# Fitting a helical minibinder to a Paenibacillus FeS cluster biogenesis protein

A histidine on a short helix is the most distinctive residue of this binding site, with a ring that can both form hydrogen bonds and lie against nonpolar side chains. It belongs to the target, an FeS cluster biogenesis domain-containing protein from Paenibacillus, of which the sequence here may be one domain.

Target sequence: MSVSIEVTPGAEEALRRKLDGPSGEAGYIKLIYDTDGCGCAVNGVPALWLVRERGSCDEELPNNASLPMLIDRHQTVFYEERMKLDSGAIAGSFVLSSPQQIYSTHVICSDRRTASEAFLEEE

Starting minibinder, 75 residues: NLLAYIARKFYKKVLKFGMKKKRKLYENKDNKENKKKYEKTAKTLKTLHRLFQTVSNASKLIVVIIFYKILKYHQ

Modelled complex:
Amino acid sequence: MSVSIEVTPGAEEALRRKLDGPSGEAGYIKLIYDTDGCGCAVNGVPALWLVRERGSCDEELPNNASLPMLIDRHQTVFYEERMKLDSGAIAGSFVLSSPQQIYSTHVICSDRRTASEAFLEEE
Amino acid sequence: NLLAYIARKFYKKVLKFGMKKKRKLYENKDNKENKKKYEKTAKTLKTLHRLFQTVSNASKLIVVIIFYKILKYHQ
């Protein structure tokens, strides 16, 4: 199963701003699908993580914006083949969708590049 | 509302079960049989996910039960 994502100019600008944030380090934008969060009311929550390194299950997420995007190869089952990432109604949020459905209108991008050691979350 | 809650809770457990099975098949994908089972399991999980999102709350539990049986017994 292969997936790709169209990133709108607004979303691209917001993501590049986050990549250039206080850490200033090179990194990747990882699309994740958290099935353990949000209690029993939701199927799962897509999110964007800025990460320093590529994990063993991560594959390139092809995109039109030449952004360094990753996806866990096992999580592609949650998505359609062609996705769209748009800027959200609130600054710092995004809308993730496909022609078939809207996955979330409130996707949050979290920077995990500098906090990975100091703010490690149990998982 | 209660039925939908139960269905979603069971859905999460079935999804975890299927995803674990899929990952195990991937780790042994050098075997043609395991690669075939991996692809079938992935398709089954994708279909479960799409149906759970689209069917009525009254149908959600039935859908999850059927797909649990498929994932458990028909690999």
């Amino acid at each position: 199963m292969s997936v790709s994502i169209e990133v709108t100019p607004g979303a691209e600008e917001a993501l590049r701003r986050k990549l250039d944030g206080p850490s200033g380090e090179a990194g990747y934008i990882k699309l994740i699908y958290d099935t353990d969060g949000c209690g029993c009311a939701v199927n799962g929550v897509p999110a964007l993580w800025l990460v320093r390194e590529r994990g063993s299950c991560d594959e390139e997420l092809p995109n039109n914006a030449s952004l360094p995007m990753l996806i866990d190869r096992h999580q592609t089952v949650f998505y359609e083949e062609r996705m769209k990432l748009d800027s959200g109604a609130i600054a710092g949020s995004f809308v993730l969708s496909s022609p078939q459905q809207i996955y979330s209108t409130h996707v949050i991008c979290s920077d995990r590049r500098t906090a990975s050691e100091a703010f490690l979350e149990e998982e | 509302n209660l039925l939908a809650y139960i269905a979603r809770k069971f859905y999460k457990k079935v999804l975890k079960f299927g995803m674990k099975k899929k990952r195990k098949l991937y780790e042994n994908k050098d075997n043609k049989e395991n690669k075939k089972k991996y692809e079938k399991t992935a398709k089954t999980l994708k279909t479960l996910h799409r149906l759970f999102q689209t069917v009525s709350n009254a149908s959600k539990l039935i859908v999850v039960i059927i797909f649990y049986k498929i994932l458990k017994y028909h690999q």

All structures and binding outcomes here are predictions, with no affinity measurements behind them.

At the start, Met19, Lys22, Arg23 and Tyr26 on binder helix 1 surround that histidine, target His74. Earlier turns of the same helix meet target Phe78 and the target loop from Cys40 to Asn43. Binder helix 2 reaches target Tyr33 and the stretch from Val77 to Glu80. Each mutant carries one substitution in the template, meaning the best design so far, and is compared with it.

## The histidine contact and the third helix

K22L, in helix 1, is predicted to strengthen binding greatly. The lysine hydrogen-bonds to the ring and backbone of target His74 and touches target Val77, whereas leucine simply rests against His74. Meanwhile, binder Tyr38 gains both packing and a hydrogen bond with that histidine. A compact nonpolar residue may leave the ring free for a better partner. This mutant becomes the template.

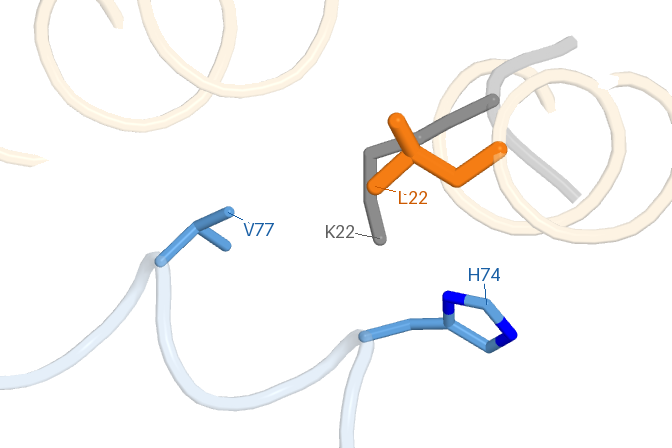
K22L beside target His74 and Val77, with the old side chain in gray, the new one in orange and target residues in blue. In every panel, a dashed line is a polar contact in that particular model; the text counts only contacts that most of the models share.

With K69I, in helix 3, computed binding goes down. Neither residue keeps a steady hold on the target, and an added contact between binder Arg8 and target Asn43 does not explain the decline. Lys69 stays.

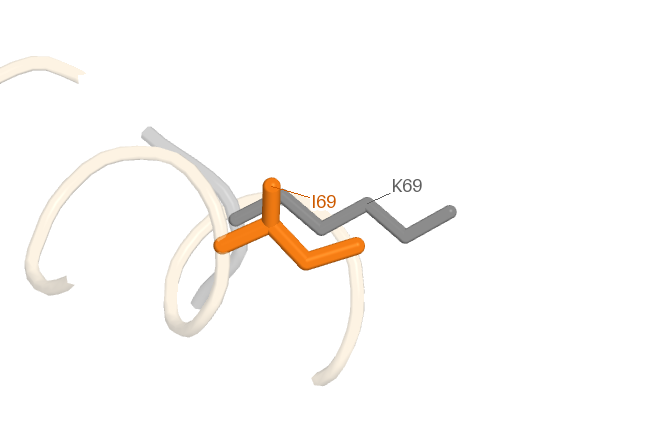
K69I, with no target residue near enough to be drawn.

## Helix 1, between the target's loop and helix

R8K is predicted to be deleterious. In the template, binder Arg8 lies against Val42 in the target loop, and lysine does the same. Since charge and contact both survive, the difference may lie in arginine's longer reach or its broad guanidinium group.

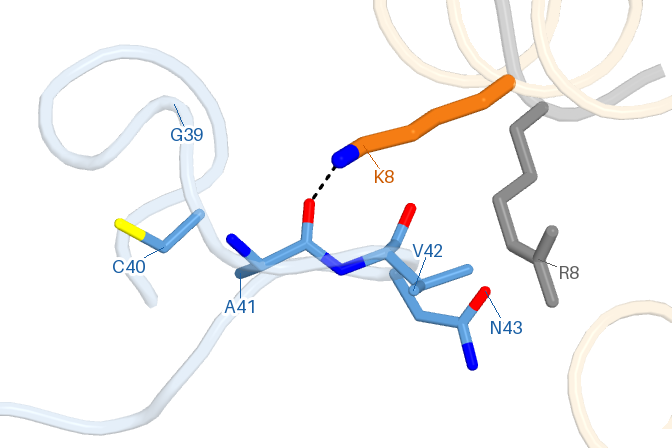
R8K next to the target loop from Gly39 to Asn43.

L22W is predicted to destabilize the complex severely. Leucine fits against target His74, but the tryptophan mutant cannot be placed reliably on the target, so its contacts are unknown. The bulky indole plausibly crowds a histidine that already has several binder side chains around it.

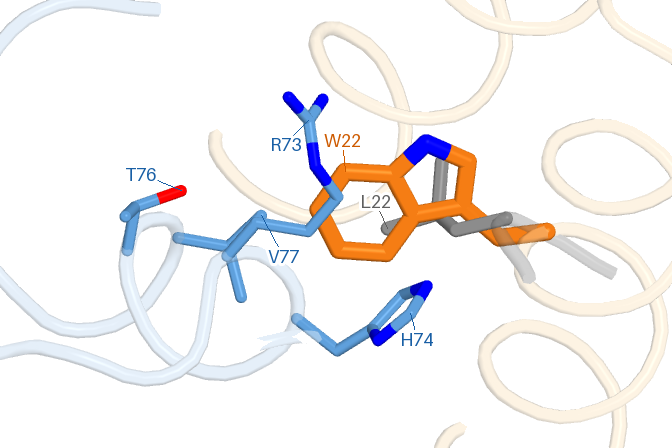
L22W with target Arg73, His74, Thr76 and Val77.

Computed binding drops sharply with R23G. Binder Arg23 leans on target Cys57 and His74, while glycine only grazes the histidine. Removing the side chain gives up that packing, and glycine's flexibility may also loosen helix 1.

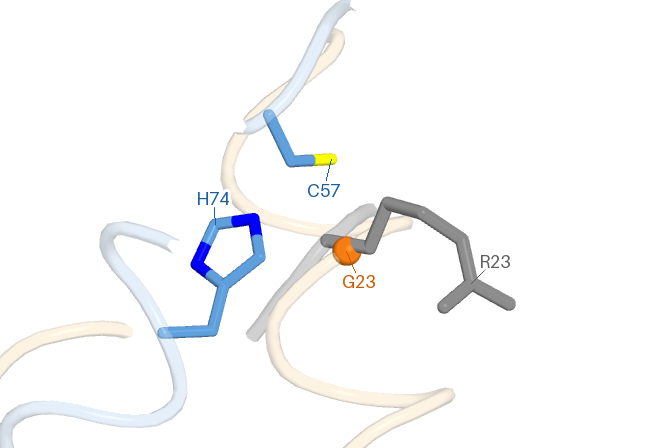
R23G near target Cys57 and His74.

M19R is computed to be highly unfavorable. Binder Met19 spans target His74 and Phe78, and with arginine no dependable arrangement of the complex emerges. Methionine is flexible and nonpolar, well suited to ring surfaces, whereas a charged group would probably be costly to bury there.

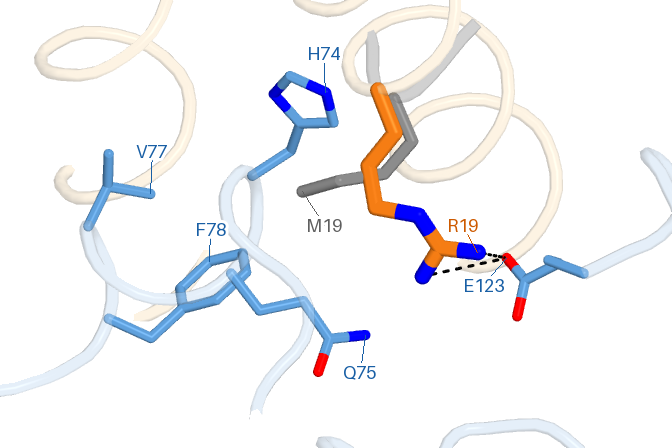
M19R with target His74, Gln75, Val77, Phe78 and Glu123.

R8T is predicted to weaken binding. Threonine keeps the contact with target Val42, but binder Tyr11 loses its packing against target Asn43. Taken with the lysine mutant, this suggests that touching Val42 is only part of what arginine supplies.

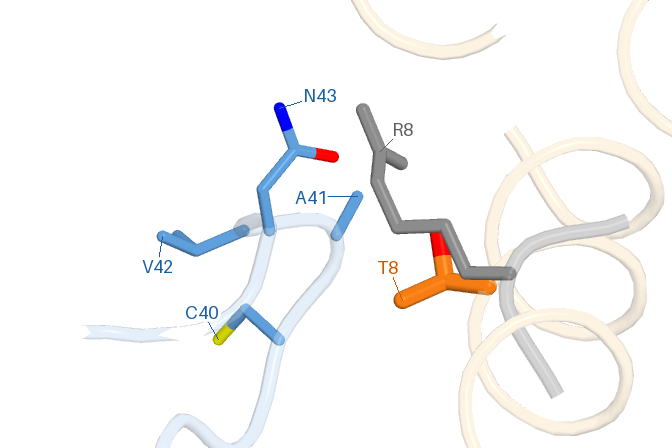
R8T beside target Cys40, Ala41, Val42 and Asn43.

M19S is predicted to be strongly deleterious. As with arginine, the modelled complex is too uncertain for its contacts to be read. Serine is presumably too short and polar to cover target His74 and Phe78 as methionine does, so both replacements point to a need for nonpolar bulk.

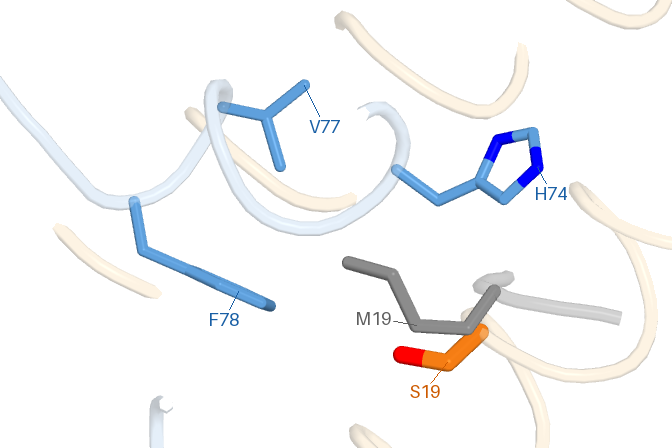
M19S with target His74, Val77 and Phe78.

## Around the target's charged residues

For Y26D, in helix 1, computed binding goes down. Binder Tyr26 hydrogen-bonds to target Arg73 and lies against both Arg73 and His74. Aspartate forms a salt bridge with Arg73 and still touches His74, but no longer packs against the arginine. An ion pair must pay for displacing water, and here it seems to be worth less than the aromatic ring.

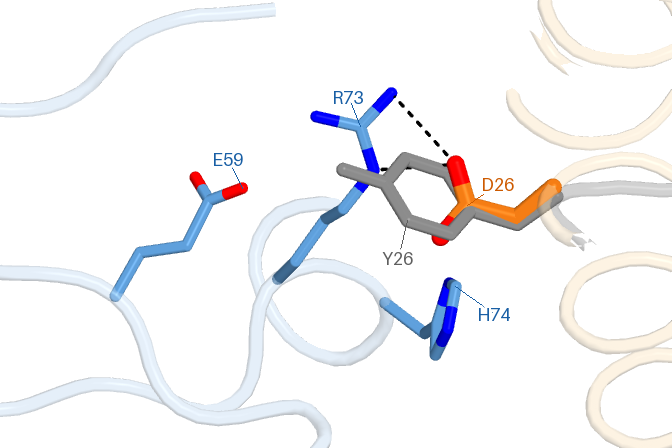
Y26D near target Glu59, Arg73 and His74.

R50A, in helix 2, is predicted to weaken binding greatly. Binder Arg50 forms a salt bridge with target Glu80, whereas alanine makes no lasting contact. Binder Lys46, one turn away, also loses its packing against target Val77. The ion pair may help hold this part of the helix in place. The template still carries only K22L.

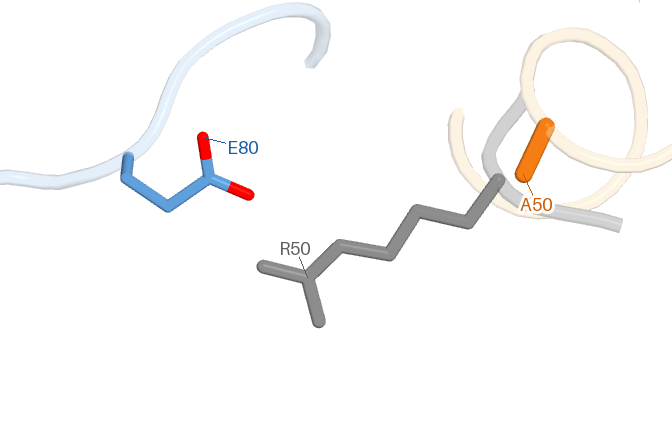
R50A opposite target Glu80.

## The target's nonpolar patch

A42V, in helix 2, is computed to be very unfavorable. Alanine only brushes target Val77, valine packs against it, and binder Lys16 gains a salt bridge with target Asp36. These contacts do not account for the loss. Valine branches close to the backbone, which may fit poorly at this point in the helix.

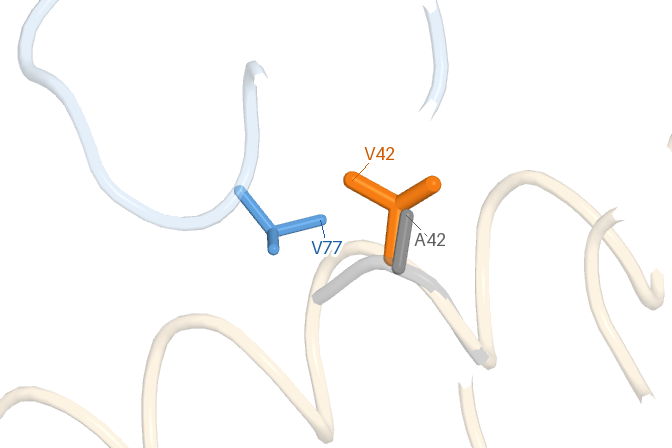
A42V next to target Val77.

L15I, in helix 1, is predicted to be beneficial. Both isomers sit against target Phe78, so isoleucine's shape may match the ring better. The salt bridge from binder Lys16 to target Asp36 appears here too, but its presence in A42V shows that it is no guarantee of a predicted gain. L15I joins K22L in the template.

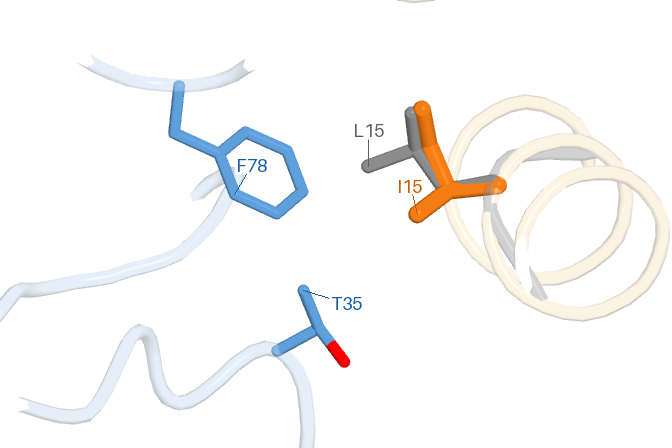
L15I with target Thr35 and Phe78.

## The start of helix 1 and the third helix

Y5L is predicted to be neutral. Tyrosine and leucine both touch target Cys40, suggesting that this contact needs neither an aromatic ring nor a hydroxyl. The template keeps Tyr5.

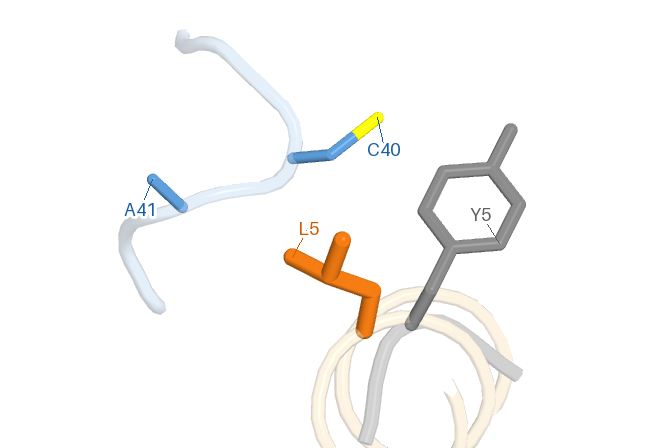
Y5L beside target Cys40 and Ala41.

Computed binding is essentially unchanged by I62L. This helix 3 position has no persistent contact with the target before or after, and the exchange preserves size and nonpolar character. The substitution is not carried forward.

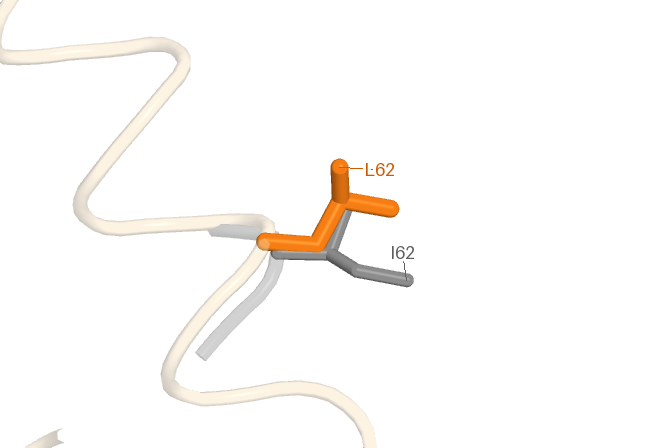
I62L, with no target residue close enough to show.

## Along the binding face of helix 2

R50N is predicted to destabilize the complex greatly. The salt bridge to target Glu80 disappears, and asparagine finds no steady partner. Since a polar amide fares much as alanine does, the position probably needs positive charge, long reach or both.

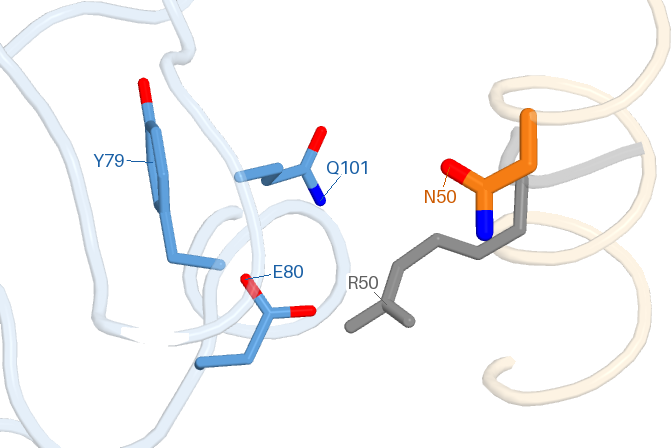
R50N near target Tyr79, Glu80 and Gln101.

With A42F, computed binding goes up. Where alanine hardly reaches target Val77, phenylalanine contacts target Met1, Thr76 and Val77, and binder Met19 gains packing against Val77 as well. Unlike valine, phenylalanine carries its bulk away from the backbone, which may let it cover this surface without straining the helix. One poor hydrophobic substitution therefore need not rule out another. The template now holds K22L, L15I and A42F.

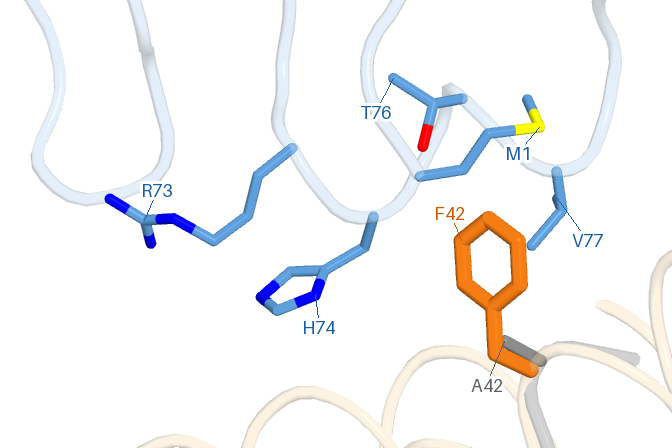
A42F with target Met1, Arg73, His74, Thr76 and Val77.

## The target's loop asparagine and helical histidine

Y11N, in helix 1, leaves computed binding about where it was. Tyrosine's packing against target Asn43 gives way to a hydrogen bond with the same residue. Elsewhere, binder Met19 trades target Val77 for Gln75, binder Arg50 adds packing against target Glu80, and binder Lys12 loses packing against target Thr35. The gains and losses may roughly cancel, and Tyr11 stays.

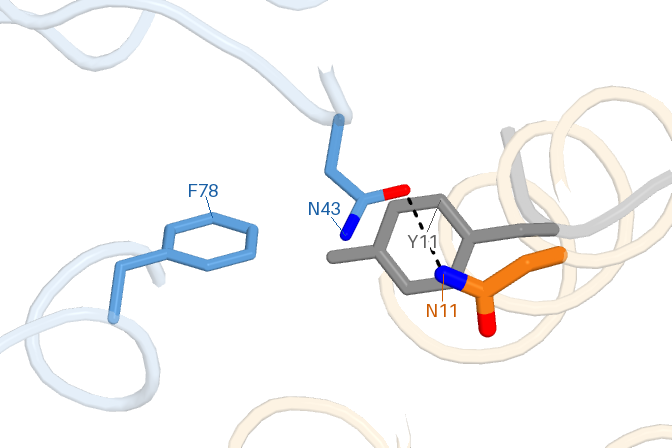
Y11N near target Asn43 and Phe78.

Y38T, in helix 2, is predicted to be severely deleterious. Tyrosine both packs against target His74 and hydrogen-bonds to it, while the shorter threonine has no stable target contact. Binder Met19 also slips off target Val77 and Phe78 and picks up Gln75. The tyrosine thus appears to support the surrounding packing as well as gripping the histidine.

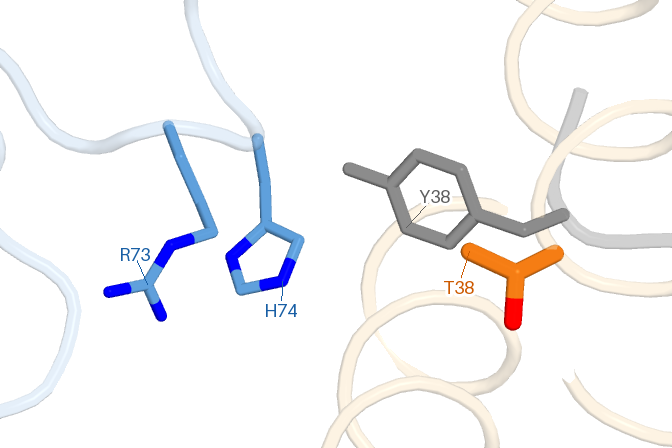
Y38T with target Arg73 and His74.

L22S is computed to be unfavorable. Serine replaces leucine's packing with a hydrogen bond to target His74, while binder Tyr38 loses its own bond to that residue and binder Met19 leaves target Val77. This echoes the starting lysine: in both cases, binder position 22 bonds to the histidine and Tyr38 does not, suggesting that the two compete. Leucine is retained.

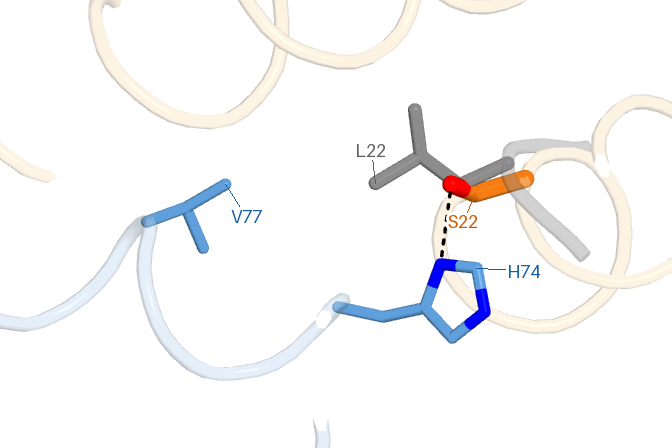
L22S beside target His74 and Val77.

## The interface as a whole

The best design combines L15I, K22L and A42F. It is predicted to bind far more strongly than the starting design, and its interface is modelled with confidence.

Final sequence: NLLAYIARKFYKKVIKFGMKKLRKLYENKDNKENKKKYEKTFKTLKTLHRLFQTVSNASKLIVVIIFYKILKYHQ

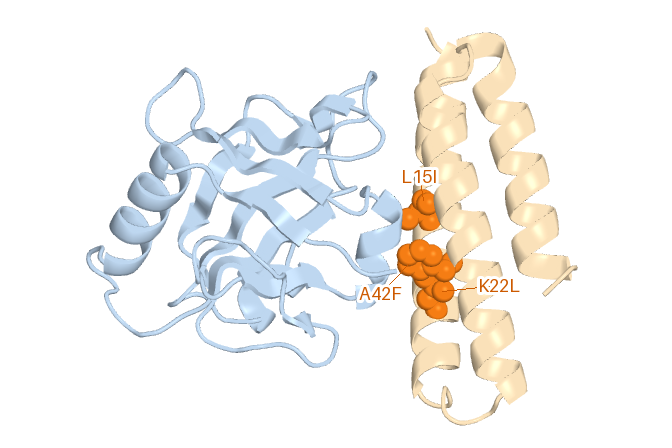
The final complex, with the target in pale blue, the binder in pale orange and the side chains from L15I, K22L and A42F as orange spheres.

The predictions favor a binder that encloses target His74. That means a medium-sized nonpolar leucine at binder position 22, a flexible methionine at 19, the long side chain of Arg23, and Tyr38 to supply the hydrogen bond. Binder Tyr26 extends the cluster to target Arg73, where its ring is preferred to aspartate's complementary charge.

On the neighboring nonpolar patch, the predictions favor particular shapes: isoleucine at binder position 15 against target Phe78, and phenylalanine at 42 across target Met1, Thr76 and Val77. They also favor two more binder arginines, Arg50 paired with target Glu80, and Arg8, which in the final model touches target Cys40 and Val42 and hydrogen-bonds to the Cys40 backbone. Binder positions 5, 11 and 62 each tolerate the one alternative tried.

For computed binding, the binder changes to avoid are polar or oversized residues at 22, charged or small polar residues at 19, valine at 42, and shorter side chains at 8, 23, 26, 38 or 50. Isoleucine at 69 is also disfavored, despite making no steady target contact. A new hydrogen bond or salt bridge on this surface should always be weighed against the packing and bonds it displaces.